Q: The target is an ArnR1-like winged helix-turn-helix domain-containing protein from a Candidatus Lokiarchaeota archaeon.

Target sequence: MEVYTPGFNKIKELIMNEILKFIGQRLEASSRRINEFVLELKNEKIKEDRAFELIDFTYSSPYSSQVDDLLFDMVRRCIVKETRNGYKLTSHGLELVSSL

Starting nanobody, numbered sequentially: QVQLVESGGGLVQPGGSLRLSCAASGFTFSSAVLSWVRQAPGEGFEWVSSIATDGEAYDGDSAKGRFTTSRDDAKNTLYLQMSNLQPEDTGVYYCATLIMRSLFDVDESWGQGTQVTVSS

In silico complex, binder last:
Amino acid sequence: MEVYTPGFNKIKELIMNEILKFIGQRLEASSRRINEFVLELKNEKIKEDRAFELIDFTYSSPYSSQVDDLLFDMVRRCIVKETRNGYKLTSHGLELVSSL
Amino acid sequence: QVQLVESGGGLVQPGGSLRLSCAASGFTFSSAVLSWVRQAPGEGFEWVSSIATDGEAYDGDSAKGRFTTSRDDAKNTLYLQMSNLQPEDTGVYYCATLIMRSLFDVDESWGQGTQVTVSS
């Protein structure tokens, strides 16, 4: 269950946009690769905005429940679809990313 | 004003079928993502399915293999065809629309729901 704050919602939007672009640059992206990407993004952006501390990753294998929650929301909104190997953009997701 | 009115619910025996409808008005139906969401007694909301503007449906775990979501843009109507219903499918089924201007600028509107009861 997500706790709403203005700072978290701002970074949530950034992260969703970056995930969308990341998947759109590839045929398909696994949950592992998406988590690794978001961890790298967090490490880069936390220098500018400490709100990124709100995204937690496991120590040994990068996994974040917040990233999982974002991916589920993107599925529910018909932006991405889950595949056997990860996630792909839908036609709706491709239109959305092309307008960014 | 956005209006969503669900119908077609009722009492059925296990293994039975129902077809739910959602009549929509007050927005450009053909431009919206539409969803079915359900709530069992004493439970939270469960996403059932969504259908994009091109008619492609995306199903939650509860819908896969048993439910079919469709839309008729000429009639401004969303449908949920349910088959092989089980007592666990009992609940209130809501129609919802999602109008997205960005990933966080989303207008979500819900109907009042229609009751589905599957007797054991």

A: Every structure and binding effect here is predicted, and none is measured.

Q: Does the mutant with Leu98 to Tyr and Phe104 to Val, both in CDR3, hold the target more tightly?

A: Seemingly yes, by prediction, so it becomes the reference, the design that later substitutions build on. Tyr98 keeps leucine's contact with target Arg77, and its polar side chain adds a hydrogen bond to target Arg76. The smaller Val104 rests against target Lys12 and Glu13, where phenylalanine met Glu13 and Met16. This comparison cannot divide the credit.

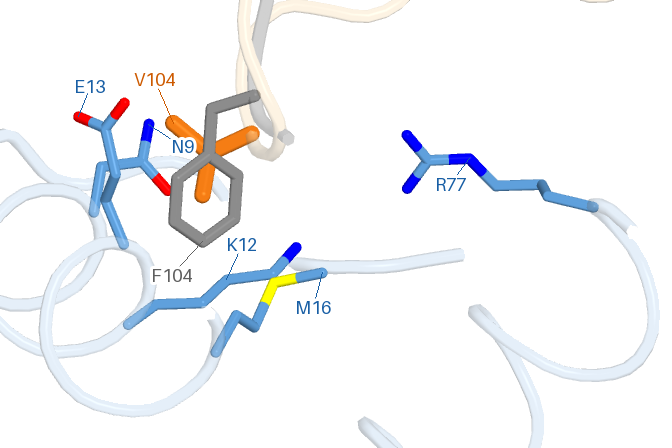
Phe104 to Val near target Lys12, Glu13 and Met16, with the old side chain gray, the new one orange and target residues blue. Each close-up shows one of several predicted models, with close polar atoms joined by dashes; a bond that most other predictions lack is treated as absent in the text.

Q: Where does Ala52 to Met with Ser102 to Asp land relative to the reference?

A: Far below it in predicted binding. In the reference, Ala52 in CDR2 sits against target Cys78, while Ser102 in CDR3 grazes target Glu13 and Arg77. The mutant has no reliable placement, so crowding by methionine or repulsion between aspartate and target Glu13 is only conjecture.

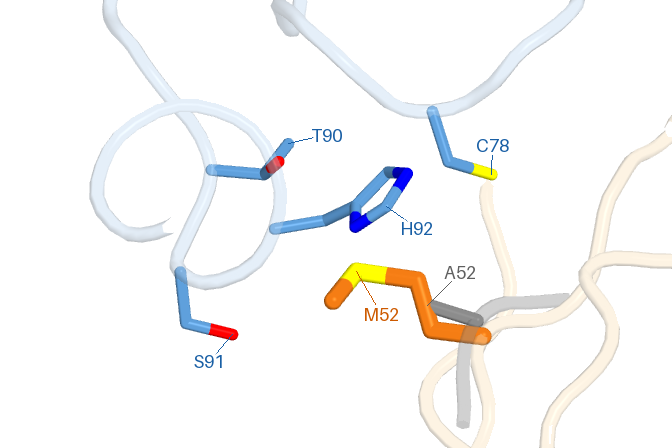
Ala52 to Met, with target Cys78, Thr90, Ser91 and His92.

Q: How does binding shift, if at all, with Leu103 to Tyr?

A: It is predicted to shift downward. This CDR3 leucine nestles against Met16, Asn17 and Leu20 on a target helix, and its backbone hydrogen-bonds to target Arg77. Tyrosine meets only target Asn17 and Leu100 and loses that bond, while binder Val104 leaves target Lys12. The ring may be too bulky for leucine's seat.

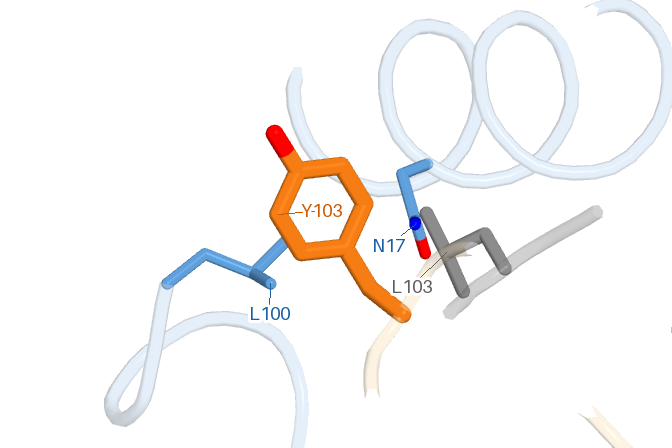
Leu103 to Tyr beside target Asn17 and Leu100, with the old binder laid onto the new pose.

Q: Does Leu103 to Ile give a tighter hold?

A: Seemingly not; the modelled grip loosens. Isoleucine keeps the backbone bond and the contacts with target Met16 and Leu20, but trades target Asn17 for Glu13 and Ile79. Binder Glu56 also gains a salt bridge to target Lys81. Since both side chains are hydrophobic and equal in size, shape probably matters here.

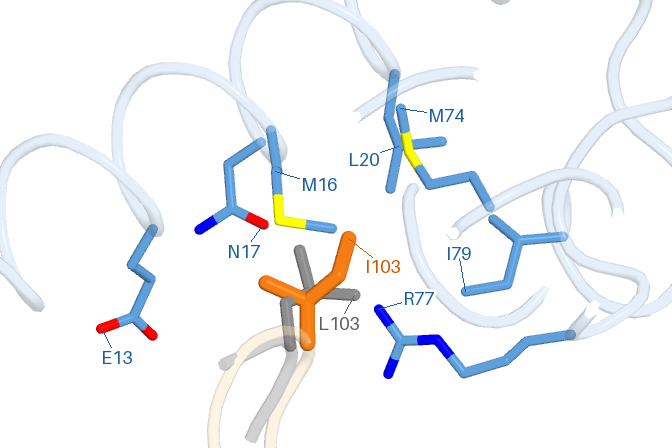
Leu103 to Ile among target Glu13, Met16, Leu20 and Ile79.

Q: Where does Met100 to Leu with Val104 to Phe land?

A: Below the reference, as computed. Met100 in CDR3 lies against target Leu96, which the shorter, branched leucine hardly reaches. Phe104 gives up target Lys12 and takes up Met16 and Asn17, just as binder Leu103 loses those two. The neighbors may be competing for one surface, though either substitution could be responsible.

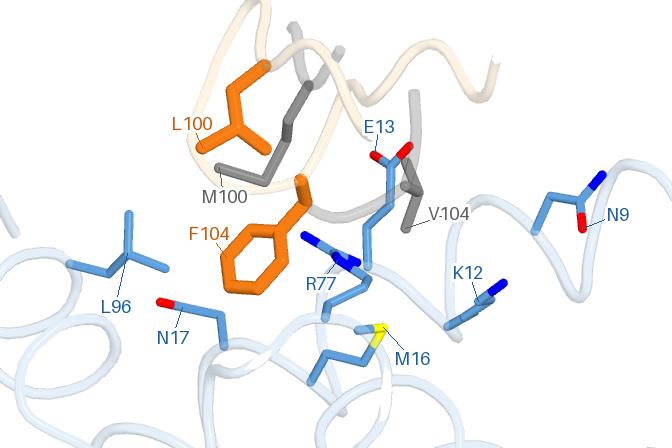
Val104 to Phe and Met100 to Leu, with target Glu13, Met16, Asn17, Arg77 and Leu96.

Q: Can you tell me how binding shifts with Val33 to Ala and Met100 to Val?

A: Sharply downward, in the prediction. Val33 in CDR1 normally touches target Arg77, Cys78 and His92, and Met100 reaches target Leu96. Shortening both plausibly removes useful packing, but the mutant settles into no dependable arrangement in which to check that.

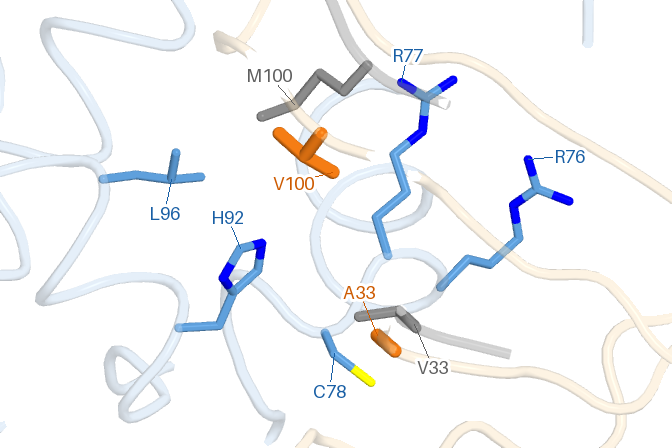
Val33 to Ala and Met100 to Val, with target Arg77, Cys78, His92 and Leu96.

Q: Does the mutant with Glu56 to Asp and Met100 to Glu hold on more tightly?

A: The prediction says yes, and both substitutions enter the reference. Glu100 preserves methionine's contact with target Leu96, lies along target Arg77 in a salt bridge, and hydrogen-bonds to target His92. In CDR2, Glu56 only skims target Lys81, and Asp56 has no lasting partner. The new charge pair is a likely explanation, although this mutant does not isolate it.

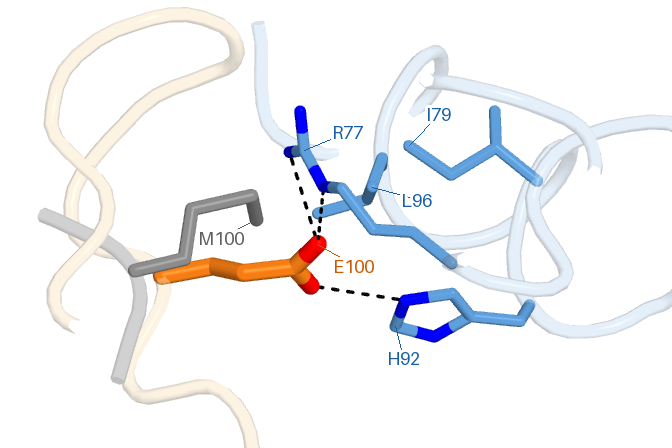
Met100 to Glu, with target Arg77, His92 and Leu96.

Q: Where does Val104 to Phe land on its own?

A: Below the reference in predicted binding. The ring touches target Glu13, Met16 and Leu100, but not Lys12. Binder Val106 gains contact with target Arg77, yet binder Leu103 loses target Asn17, and binder Glu108 loses its salt bridge to target Arg76. This supports valine at 104, perhaps because a large ring displaces the rest of the loop.

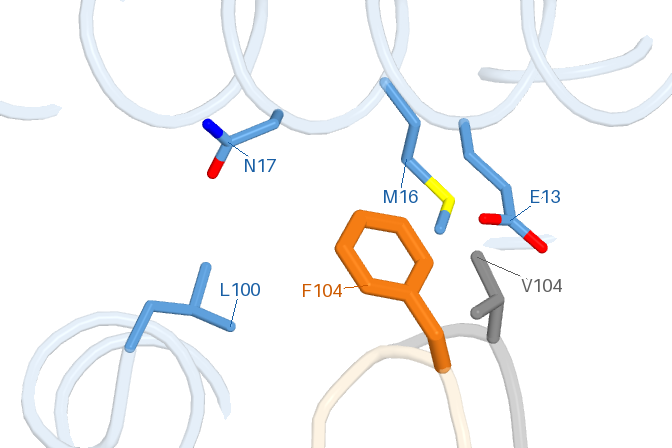
Val104 to Phe near target Glu13, Met16 and Leu100, with the old binder laid onto the new pose.

Q: Does binding shift with Ser102 to Met?

A: It is computed to shift downward. Serine's glancing contacts with target Glu13 and Arg77 give way to an equally faint one with target Leu96. Binder Tyr98 and Val106 gain some packing, but binder Leu103 loses target Met16 and binder Val104 loses target Lys12. The longer side chain may unsettle its neighbors.

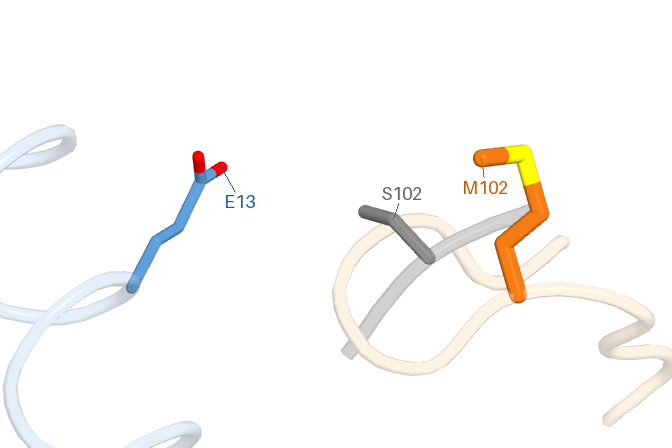
Ser102 to Met beside target Glu13.

Q: Does Ser102 to Phe with Glu108 to Ile tighten the hold?

A: Seemingly not; the predicted grip loosens greatly. Phenylalanine, like serine, only brushes target Glu13 and Arg77. Uncharged Ile108 in CDR3 cannot keep glutamate's salt bridge to target Arg76, and binder Tyr98 loses its hydrogen bond to that same arginine. Binder Leu103 also parts from target Leu100. Stripping the arginine of two polar partners probably contributes.

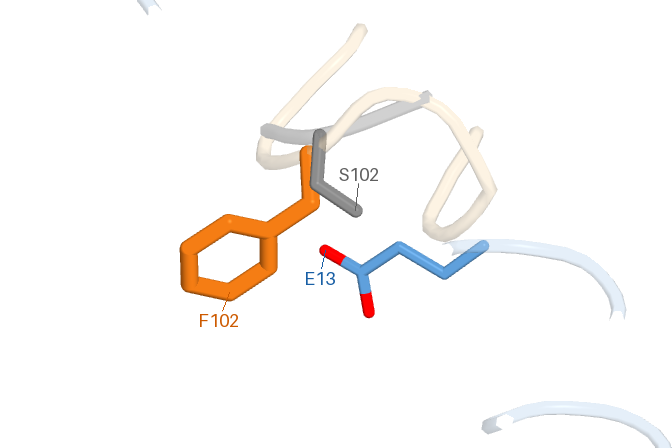
Ser102 to Phe beside target Glu13.

Q: Where does Asp54 to Leu with Ser102 to His stand?

A: Far below the reference, as modelled. Asp54 in CDR2 lightly touches target Ser91, as Ser102 does target Glu13 and Arg77, and neither replacement finds a stable partner. Binder Leu103 also loses target Met16 and Leu20, plus its backbone bond to target Arg77. The harm may therefore be indirect, through unseating that leucine.

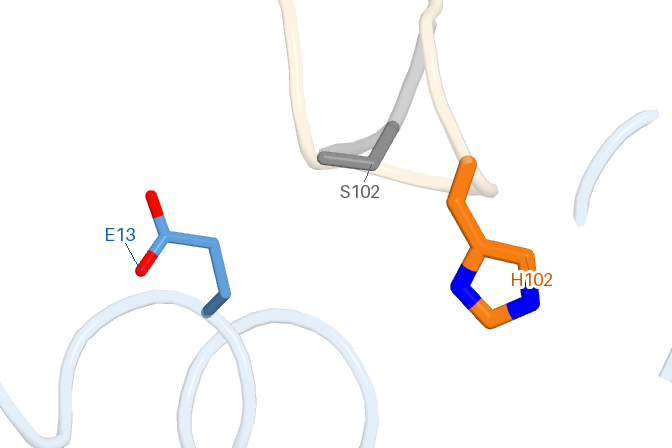
Ser102 to His beside target Glu13.

Q: How does binding respond to Ser50 to Ala?

A: It is expected to weaken. Ser50 in CDR2 hydrogen-bonds to the backbone of target Arg76. Alanine lacks the hydroxyl and instead touches target Cys78, which binder Ala52 lets go. Binder Tyr98 adds packing against target Arg76, but that apparently does not repay the lost bond.

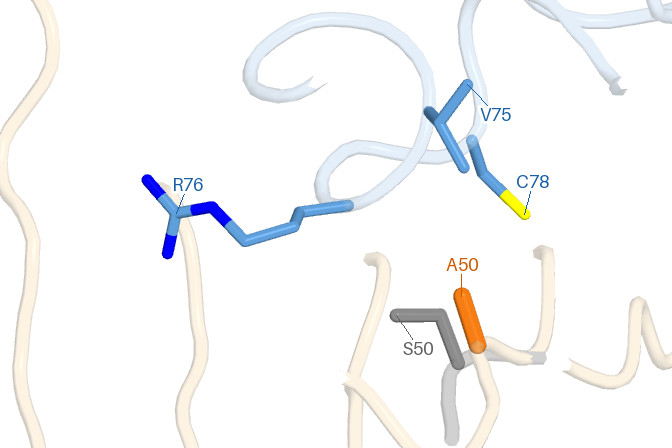
Ser50 to Ala, with target Val75, Arg76 and Cys78.

Q: Does the Thr53 to Ser mutant grip more tightly?

A: Seemingly yes, by prediction, and it becomes the reference. The substitution removes a methyl group in CDR2 while keeping the hydroxyl. Neither residue touches the target consistently, so the contacts do not explain the gain.

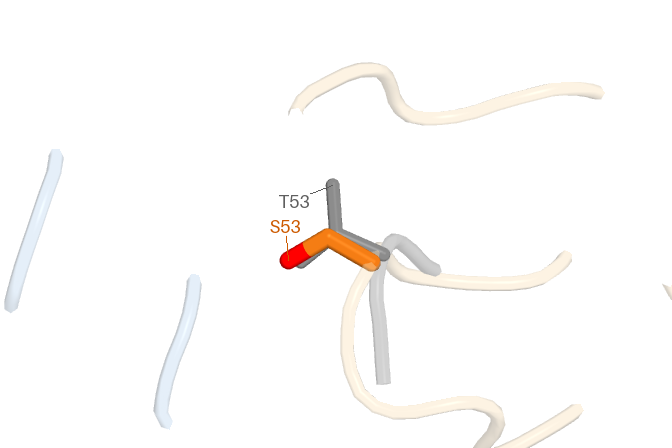
Thr53 to Ser, with no target residue close enough to draw.

Q: Where does Glu100 to Gln land?

A: Below the reference in computed binding. Glutamine is nearly the same shape, still lies along target Arg77, and hydrogen-bonds to both that arginine and target His92. Being neutral, it cannot form the salt bridge, which suggests that the negative charge itself is valuable.

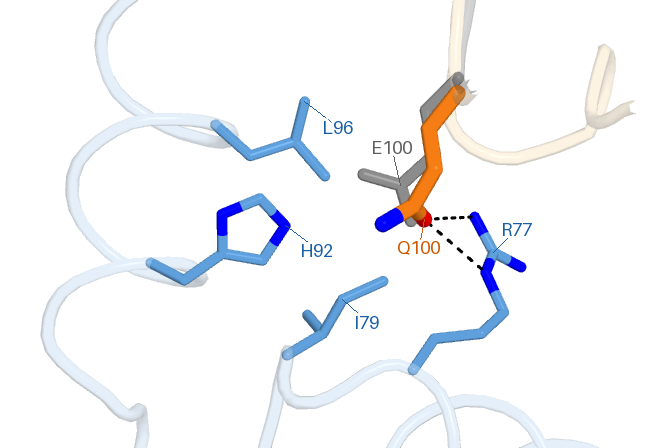
Glu100 to Gln, with target Arg77 and His92.

Q: Which way, if any, does binding move with Leu103 to Asn?

A: Downward, in the prediction. Asparagine keeps the contact with target Met16 and the backbone bond to target Arg77, and it hydrogen-bonds to target Asn17. However, it loses target Leu20 and Leu100, and binder Val33 leaves target His92. A polar bond seems a poor trade for leucine's hydrophobic fit.

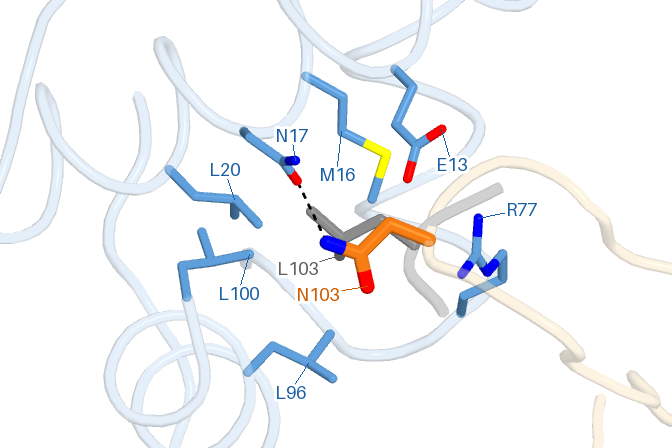
Leu103 to Asn among target Met16, Asn17, Leu20 and Arg77.

Q: Does Glu100 to Ala with Ser102 to Ala hold the target more firmly?

A: Seemingly not; the modelled hold weakens. Ala100 scarcely reaches target Arg77 and forfeits both the salt bridge and the hydrogen bond to target His92. Ala102 has the same faint contacts as serine, making position 100 the likelier cause.

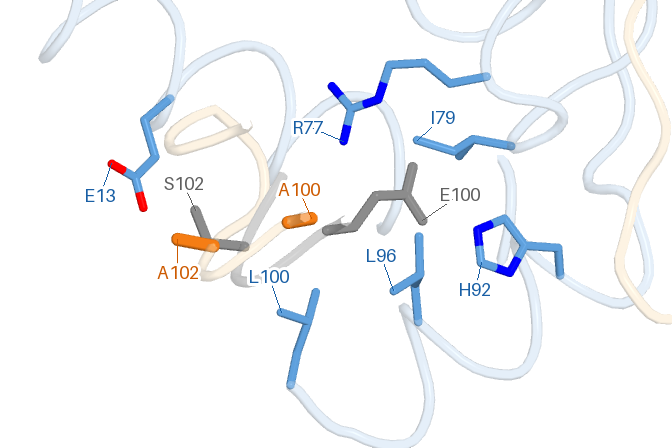
Glu100 to Ala and Ser102 to Ala, with target Glu13, Arg77 and His92.

Q: Where does Ala52 to Ser with Val106 to Ala land?

A: Far below the reference, by prediction. Binder position 52 still rests on target Cys78, and position 106 in CDR3 still grazes target Arg77. Binder Glu100 loses its packing against that arginine, while binder Val104 gains target Met16. These modest changes do not account for so large a drop.

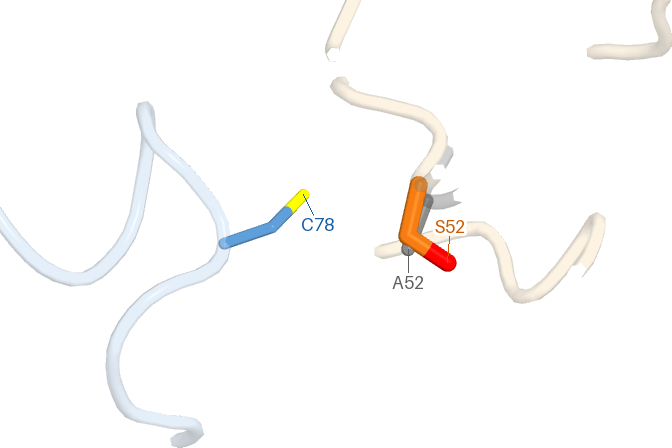
Ala52 to Ser beside target Cys78.

Q: How does binding shift, if at all, with Ile51 to Arg?

A: It is predicted to shift upward, and the substitution is kept. Either side chain hardly meets target Cys78, but the surrounding CDR2 contacts change. Binder Ala52 now touches target His92, binder Asp54 hydrogen-bonds to that histidine's backbone, and binder Asp56 meets target Thr90. In exchange, binder Ser35, Trp47 and Tyr58 lose contacts with target Arg76, Val75 and Cys78, respectively. Arginine may help indirectly by repositioning the loop.

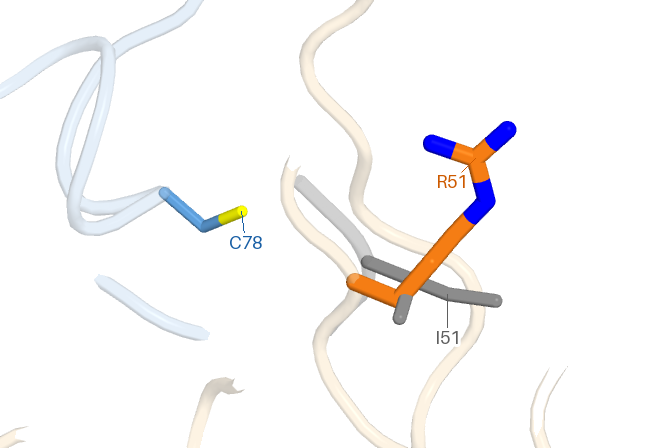
Ile51 to Arg beside target Cys78.

Q: Which design comes out best overall?

A: The one carrying Ile51 to Arg, Thr53 to Ser, Glu56 to Asp, Leu98 to Tyr, Met100 to Glu and Phe104 to Val. Its predicted binding is far better than the starting nanobody's, and its interface is modelled with confidence.

Final sequence: QVQLVESGGGLVQPGGSLRLSCAASGFTFSSAVLSWVRQAPGEGFEWVSSRASDGDAYDGDSAKGRFTTSRDDAKNTLYLQMSNLQPEDTGVYYCATYIERSLVDVDESWGQGTQVTVSS

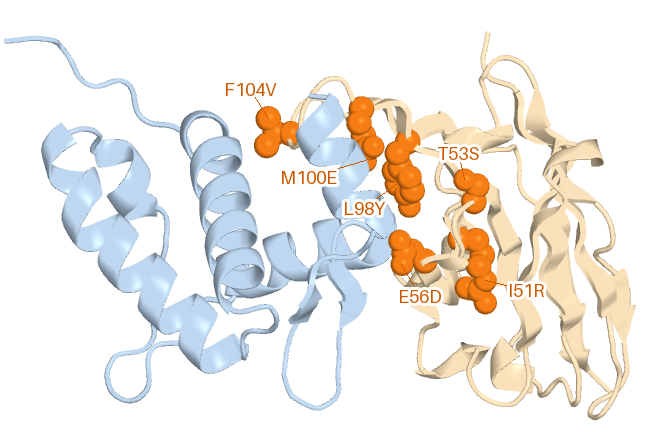
The whole final complex, with the target pale blue, the binder pale orange and side chains that differ from the start as orange spheres.

Q: What does this target want from a binder?

A: The predictions favor surrounding target Arg76 and Arg77 with acids, hydrogen bonds and close packing. Target Arg76 pairs with binder Glu108, lies against framework Trp47 and offers its backbone to the hydroxyl of binder Ser50. Target Arg77 pairs with binder Glu100, where a negative charge does better than a neutral amide, and is flanked by binder Val33 and Tyr98.

Against the target helix from Lys12 to Leu20, they favor leucine at binder position 103, over tyrosine, isoleucine or asparagine, and compact valine over phenylalanine at 104. In CDR2, Asp54 and Asp56 bond to the target backbone around His92, while Arg51 and Ser53 are preferred despite having little or no direct contact.

The predictions argue against removing the acid at binder position 100 or the hydroxyl at 50, and against adding bulk at 102. Keeping binder Val33, Ala52, Val106 and Glu108 also looks prudent, though that evidence comes only from paired substitutions.